Substitutions in a minibinder designed against phosphoheptose isomerase

Target, phosphoheptose isomerase: MKKNNFLTEYFIDLSTLLNFDKSIIRKLELLKESILNTRKKGSKILIFGNGGSAAIANHFTLDITKTTNIRCINLNESSIITAFANDFGYENWVAKSIKYYADNGDLLILISSSGNSKNMIKAAKFAKNSKKIKLITLTGFNQKNSLKKLGDINLWIDSKSYNFVENIHQIWLLSIVDYIKGKREYSQNK

Starting minibinder, 91 residues: MTKDEREEAARVAMRAFRRSLMRELYEAMPEGDPEMGARLVAIGSEVIDELQDIGAAKPDGAPSAEDYREAKRKFRRLLREALEEWERRNS

Predicted starting complex, target first:
Amino acid sequence: MKKNNFLTEYFIDLSTLLNFDKSIIRKLELLKESILNTRKKGSKILIFGNGGSAAIANHFTLDITKTTNIRCINLNESSIITAFANDFGYENWVAKSIKYYADNGDLLILISSSGNSKNMIKAAKFAKNSKKIKLITLTGFNQKNSLKKLGDINLWIDSKSYNFVENIHQIWLLSIVDYIKGKREYSQNK
Amino acid sequence: MTKDEREEAARVAMRAFRRSLMRELYEAMPEGDPEMGARLVAIGSEVIDELQDIGAAKPDGAPSAEDYREAKRKFRRLLREALEEWERRNS
Repeated sequence: MKKNNFLTEYFIDLSTLLNFDKSIIRKLELLKESILNTRKKGSKILIFGNGGSAAIANHFTLDITKTTNIRCINLNESSIITAFANDFGYENWVAKSIKYYADNGDLLILISSSGNSKNMIKAAKFAKNSKKIKLITLTGFNQKNSLKKLGDINLWIDSKSYNFVENIHQIWLLSIVDYIKGKREYSQNK
Repeated sequence: MTKDEREEAARVAMRAFRRSLMRELYEAMPEGDPEMGARLVAIGSEVIDELQDIGAAKPDGAPSAEDYREAKRKFRRLLREALEEWERRNS
């Protein structure tokens, strides 16, 4: 007798998205290479997202900085967000953050489940037009989304579920942190 | 059918096939043996890789319905063989 429990179907769907797609492995290798090249240049990573993707950006910032000594920043501070949103418009706060904090040679990571978040698109366009910055985009939902088209490298997940997309984006990013460490268990690097 | 429509249909079919394999793996997975679990997932990955290669060699870049059926039969055969071997070692 077959039971189609909601949680069972949920984990089958999530597992399917994580597995059986060798093309994402190649994209993750490119992401790793981009991060290591950024470290080699003495440059830094800037990472941004909205809502749950802002939480993913925060977690990645902590993990990559602490465990690998690669400088990574985000500006998910209420004083910065509210001041920039108030003075320049919410859709521009990430672009302004890039203007003030990014240097040529830095790596920019933008996370948007829909790939159509206005503030992420404006940030991507600013970075491409104003800085020598490599742009990585993490998206889901519609395959032909605007942010995917702007990325030098795009990692796209074929799902319209916010929670699947966000969880998988975080799994991808943290898997690269582990890959750079060389183990899933943390080891000290000097 | 336009090129975009064919590409979307192929993507949808492959996604459904992957999901079908994952469901069968979930139902068959032995409890408490992560190494065996990894072997079963690897069987699914091998079958999907071969099916994708078959599709890539086709003029329209997609596996046929018969290719999908044959891949499913191969998957089930490999799964059964692996589980029978596992049961012999763990009986």

The site centres on a target helix bearing E9, F11, I12, D13, S15 and T16, and on the following loop with N19 and F20. Target K22, Q143, K144, W156 and D158 extend it. The binder lays its first helix across this surface, while its second helix meets target F20 and K22. Every effect on binding described here rests on a computed score and modelled structures, not on measurement. Each trial alters the working design, the best sequence so far, which is initially the starting minibinder.

Trial 1. R18T and R19D replace adjacent arginines in the first helix. R18 hydrogen-bonds to the backbone of target F20 and rests against F20 and D21; R19 forms salt bridges with target E9 and D13 and contacts I12. The variant scores below the working design and cannot be placed reliably on the target. Aspartate would plausibly repel the two acids, but neither substitution is isolated.

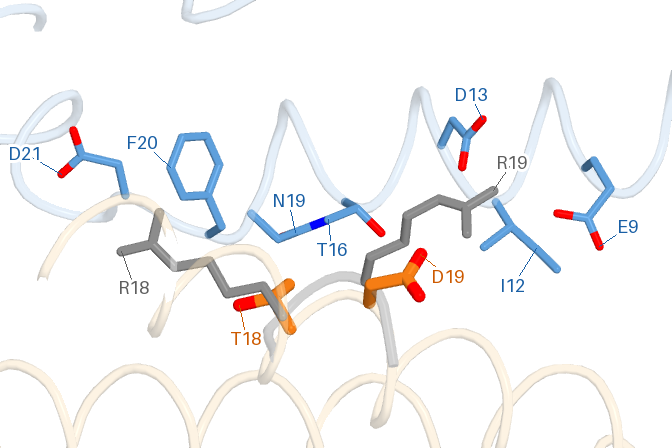
R18T and R19D near target E9, I12, D13, F20 and D21, with old side chains gray, new ones orange and target residues blue. These views use one predicted model apiece and draw its polar contacts as dashes; a bond that most other predictions lack is treated as absent in the text.

Trial 2. Y26H changes a first-helix tyrosine that lies against target T8 and I12. It scores about level with the working design and is not kept. Histidine touches the same residues, so a smaller, more polar ring seems adequate.

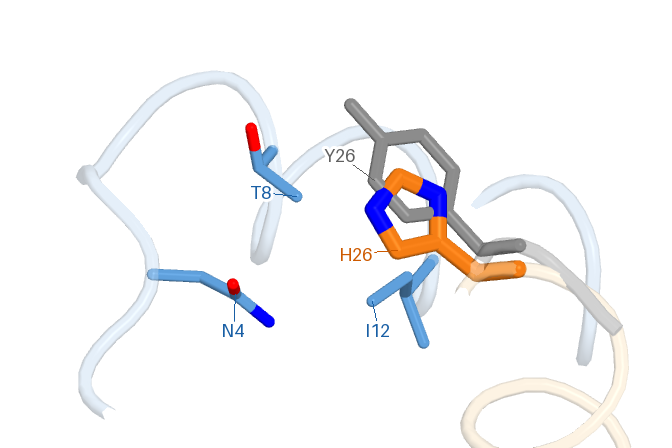
Y26H with target N4, T8 and I12.

Trial 3. R18K alters only the arginine that bonds to the target F20 backbone and contacts F20 and D21. The variant scores above the working design and replaces it. Lysine retains the hydrogen bond and the packing with F20, though not the D21 contact. Its compact charged tip may fit this loop better than a broad guanidinium group.

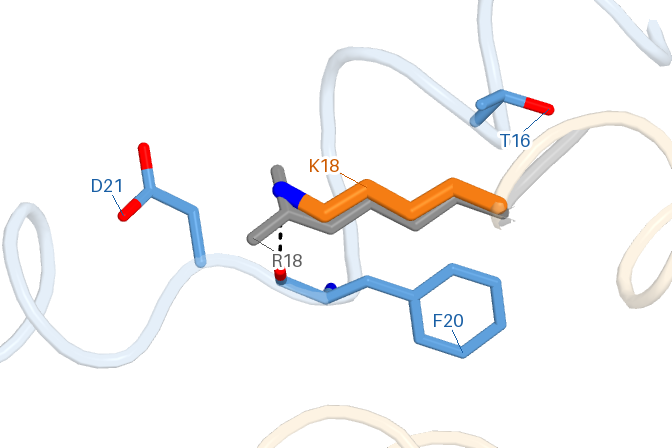
R18K with target T16, F20 and D21.

Trial 4. A13R and M22L both fall in the first helix. A13 has no persistent target contact, whereas M22 nestles among target I12, S15, T16, N19 and F20. The pair scores far below the working design, and no dependable complex emerges. Branched leucine may lack methionine's reach, although the added arginine could also be responsible.

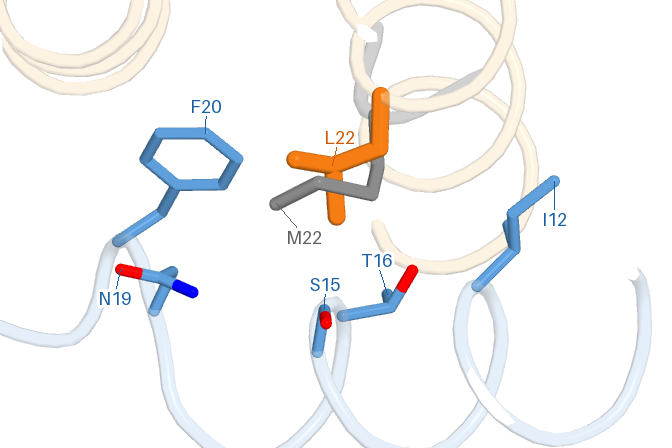
M22L among target I12, S15, T16, N19 and F20.

Trial 5. R15L replaces a first-helix arginine salt-bridged to target D158, and I48V shortens a second-helix side chain resting on target F20. Together they score above the working design, and both are carried forward. L15 only grazes target T16, L17 and D158, V48 still meets F20, and binder R11 loses a hydrogen bond to target Q143. These contacts do not explain the gain, which cannot be assigned to either substitution.

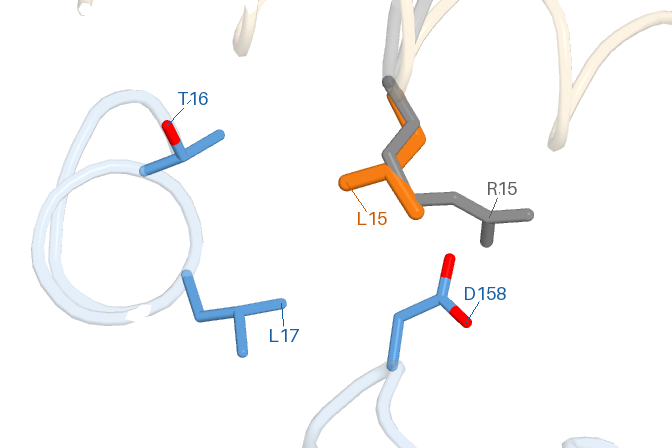
R15L with target T16, L17 and D158.

Trial 6. E8D and L25I are conservative substitutions in the first helix, where E8 has no lasting partner and L25 contacts target F20. Scoring above the working design, this variant takes its place. D8 also lacks a steady contact, I25 just brushes F20, and binder V41 now meets target N19. A small shift in how the helices sit may help, but its source is unresolved.

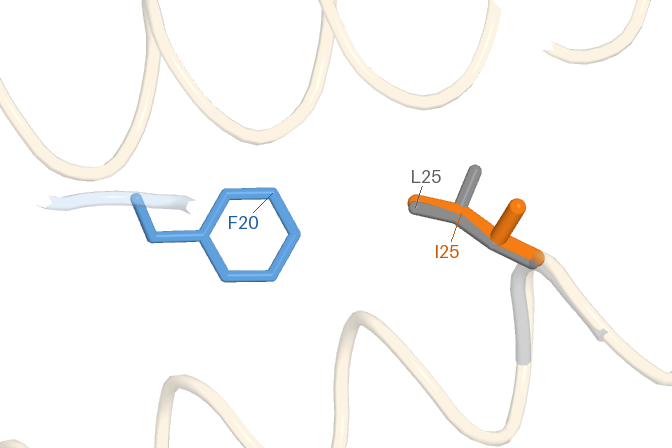
L25I beside target F20.

Trial 7. Y26D puts a short acid in place of the tyrosine, which now lies against target F11 and I12. The score is essentially unchanged, and Y26 stays. D26 keeps the I12 contact, and binder L21 gains one with target F20. The aromatic ring appears dispensable at this position.

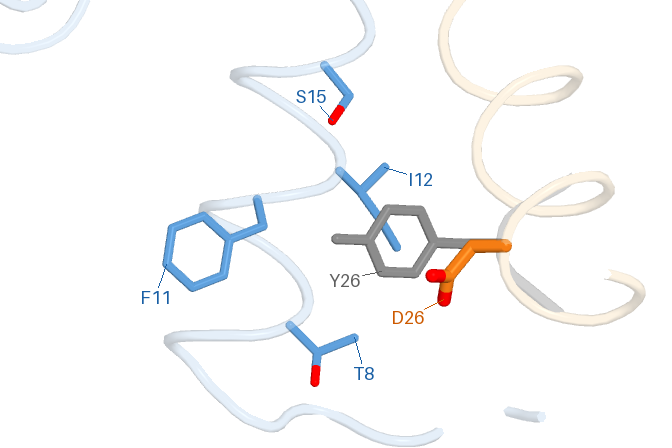
Y26D with target T8, F11, I12 and S15.

Trial 8. R11K exchanges a first-helix arginine that both packs against target D158 and forms a salt bridge with it. The result scores far below the working design. Lysine loses D158 and makes only a glancing contact with target Q143. Since the charge is conserved, arginine's length and its forked hydrogen-bonding group are probably what matter.

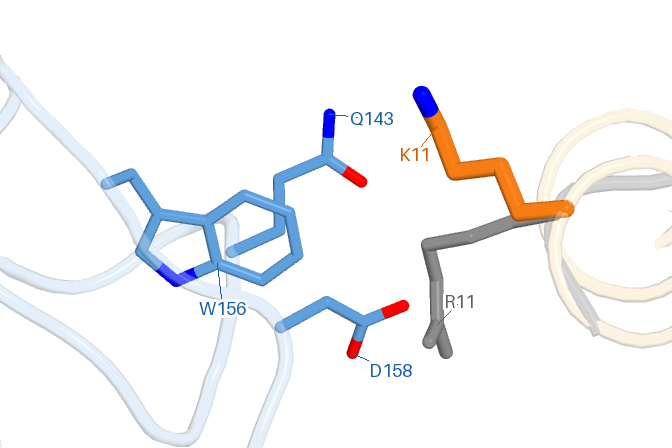
R11K with target Q143, W156 and D158.

Trial 9. I25A trims the residue that brushes target F20, while Y26R replaces the ring lying on target F11 and I12. This combination scores far below the working design, and its position on the target is uncertain. Position 26 accepts histidine and aspartate, so the cause may be lost bulk at 25 or a cost specific to arginine.

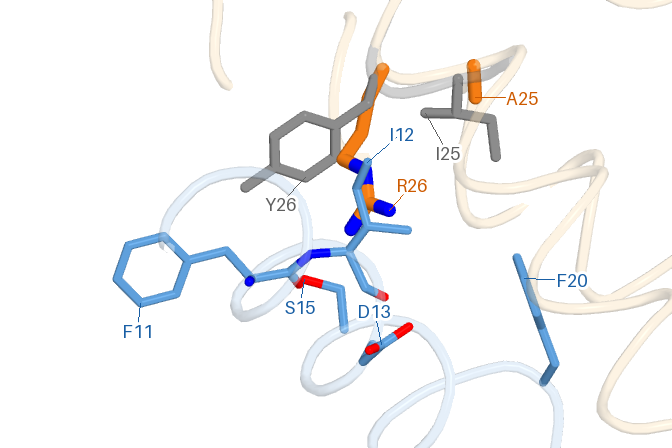
I25A and Y26R, laid onto the earlier design's pose, with target F11, I12 and F20.

Trial 10. M22H changes only the methionine surrounded by target I12, S15, T16, N19 and F20. It scores far below the working design. Of those partners histidine keeps just S15, although binder I25 now settles against target F20. A rigid polar ring probably cannot span the space between I12 and F20 as a flexible nonpolar chain does.

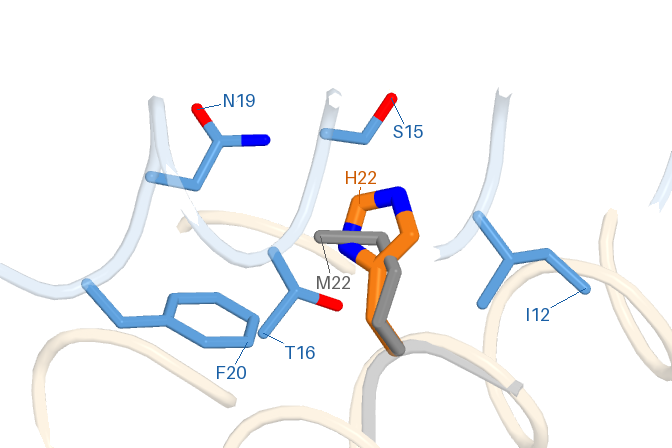
M22H among target I12, S15, T16, N19 and F20.

Trial 11. L15D introduces an acid where leucine lightly touches target T16, L17 and D158. The score falls far below that of the working design. The new carboxylate sits close to D158, suggesting a repulsion that neither leucine nor the original arginine incurs.

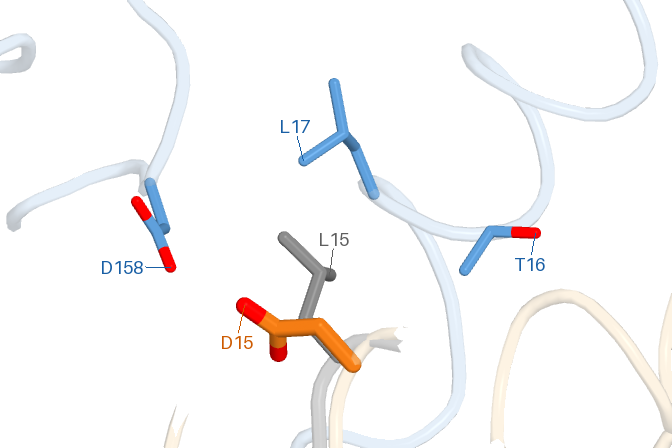
L15D with target T16, L17 and D158.

Trial 12. R23F replaces a first-helix arginine paired with target E9, and G44M adds a side chain where the second helix skims target F20. The variant scores far below the working design, with no trustworthy binding geometry. Phenylalanine cannot form the salt bridge and methionine may crowd F20; either could account for the result.

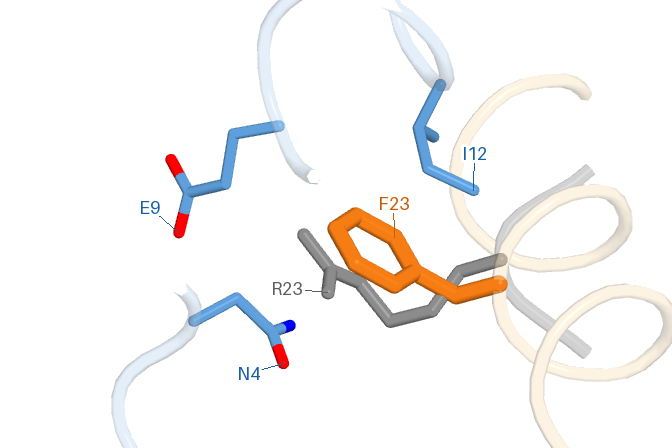
R23F with target N4, E9 and I12.

Trial 13. K18F replaces the lysine that lies along target F20 and bonds to its backbone, and Y26F removes the hydroxyl from the ring on target F11 and I12. The two together score far below the working design and yield no reliable placement. Given the tolerance of histidine and aspartate at 26, loss of the lysine's hydrogen bond is the likelier cause, though it is not isolated here.

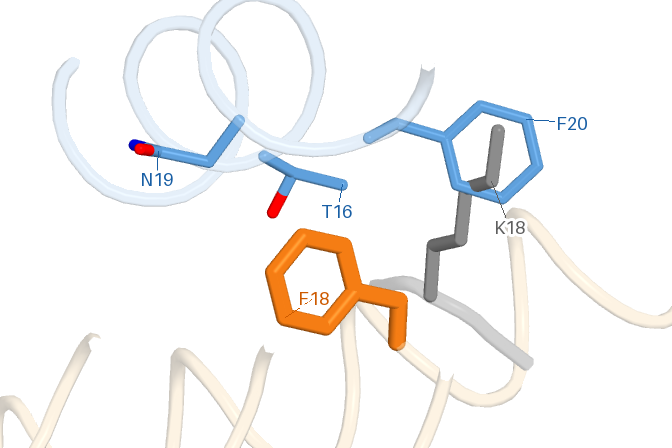
K18F with target T16, N19 and F20.

Trial 14. K18I changes the same lysine at target F20, this time alone. It scores far below the working design, and the complex cannot be modelled with confidence. Isoleucine is shorter and its side chain donates no hydrogen bond. All the variants at 18 fit a preference for a long donor that reaches the loop backbone.

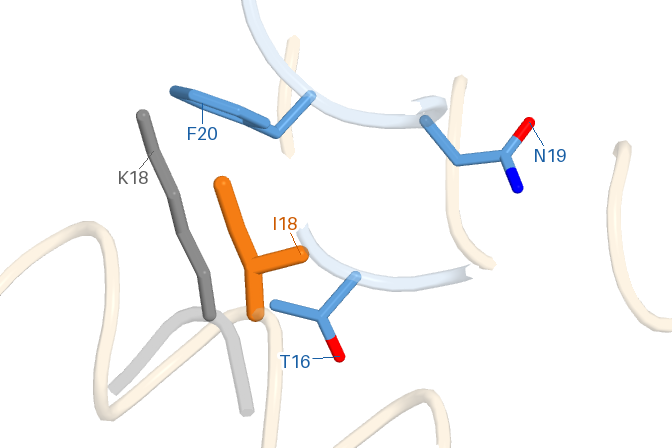
K18I with target T16, N19 and F20.

Trial 15. S45W and V48L enlarge second-helix residues facing target F20, which S45 grazes and V48 rests against. This variant scores far below the working design. W45 hydrogen-bonds to target N19 and contacts N19, F20 and D21, and L48 stays on F20, but binder V41 loses N19. Despite the new contacts, added bulk at either position may disturb the seating of the helix.

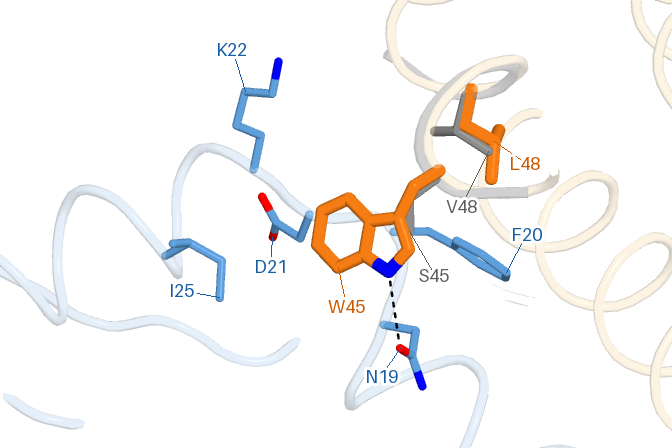
S45W and V48L with target N19, F20, D21 and K22.

Trial 16. G44R places a long, charged side chain at the glycine that skims target F20. It scores far below the working design, leaving no credible model of the complex. As with G44M, the likely explanation is too little room where the helix passes the loop.

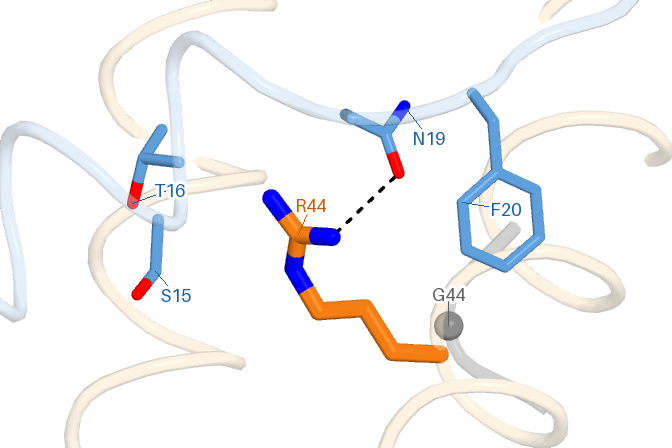
G44R with target S15, T16, N19 and F20.

Trial 17. L15P replaces the leucine near target T16, L17 and D158, and D49A shortens a second-helix aspartate that contacts target K22. The pair scores far below the working design. P15 scarcely reaches D158, and A49 has no steady partner. Binder D4 also loses its salt bridge to target K144, and binder R11 its hold on D158. Proline may distort the first helix, although D49A could contribute.

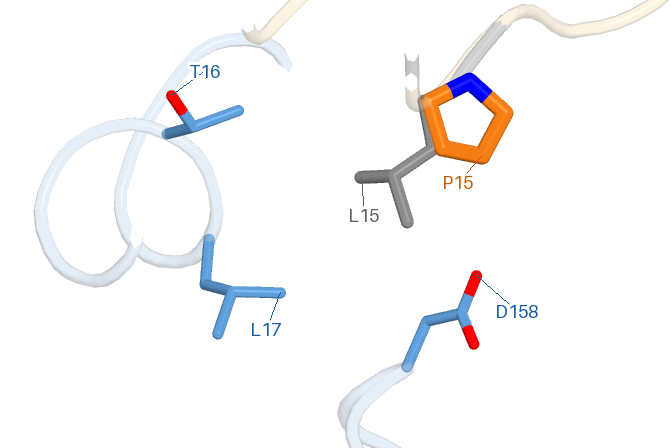
L15P with target T16, L17 and D158.

The best design overall is the one from trial 6, carrying E8D, R15L, R18K, L25I and I48V. It scores far above the start, and its interface is predicted with confidence.

Final sequence: MTKDEREDAARVAMLAFKRSLMREIYEAMPEGDPEMGARLVAIGSEVVDELQDIGAAKPDGAPSAEDYREAKRKFRRLLREALEEWERRNS

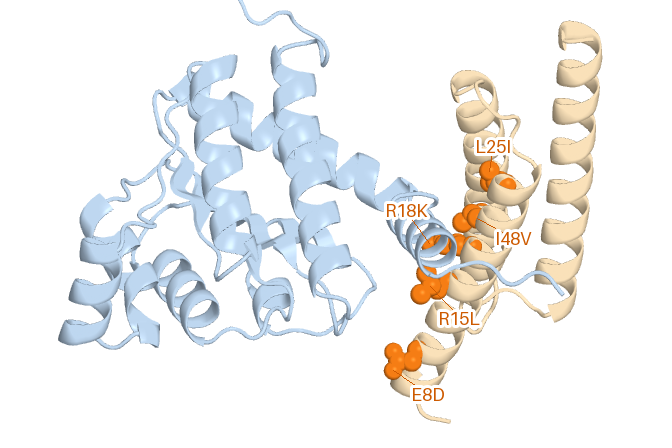
The final complex, with the target pale blue, the binder pale orange and side chains that differ from the start as orange spheres.

The predictions favor a binder that fits closely around target F20. Flexible, nonpolar M22 spans target I12 and F20, and a long hydrogen-bond donor at 18, preferably lysine, reaches the F20 backbone. On the second helix, the favored set is compact: G44, S45 and V48 facing F20, with V41 against target N19.

Around this centre, the favored charges complement the target's. Binder R11 pairs with target D158, a role lysine does not fill. Binder R19 and R23 meet target E9, with R19 also reaching D13; binder D4 and E7 pair with target K144, and binder D49 lies against target K22. Apart from R11, none of these is tested alone. Position 26 is more permissive, accepting histidine or aspartate.

The predictions disfavor an acid at 15 beside target D158, a nonpolar residue at 18, a polar ring at 22 and a large side chain at 44. On the weaker evidence of paired substitutions, they also disfavor proline at 15 and extra bulk at 45 and 48.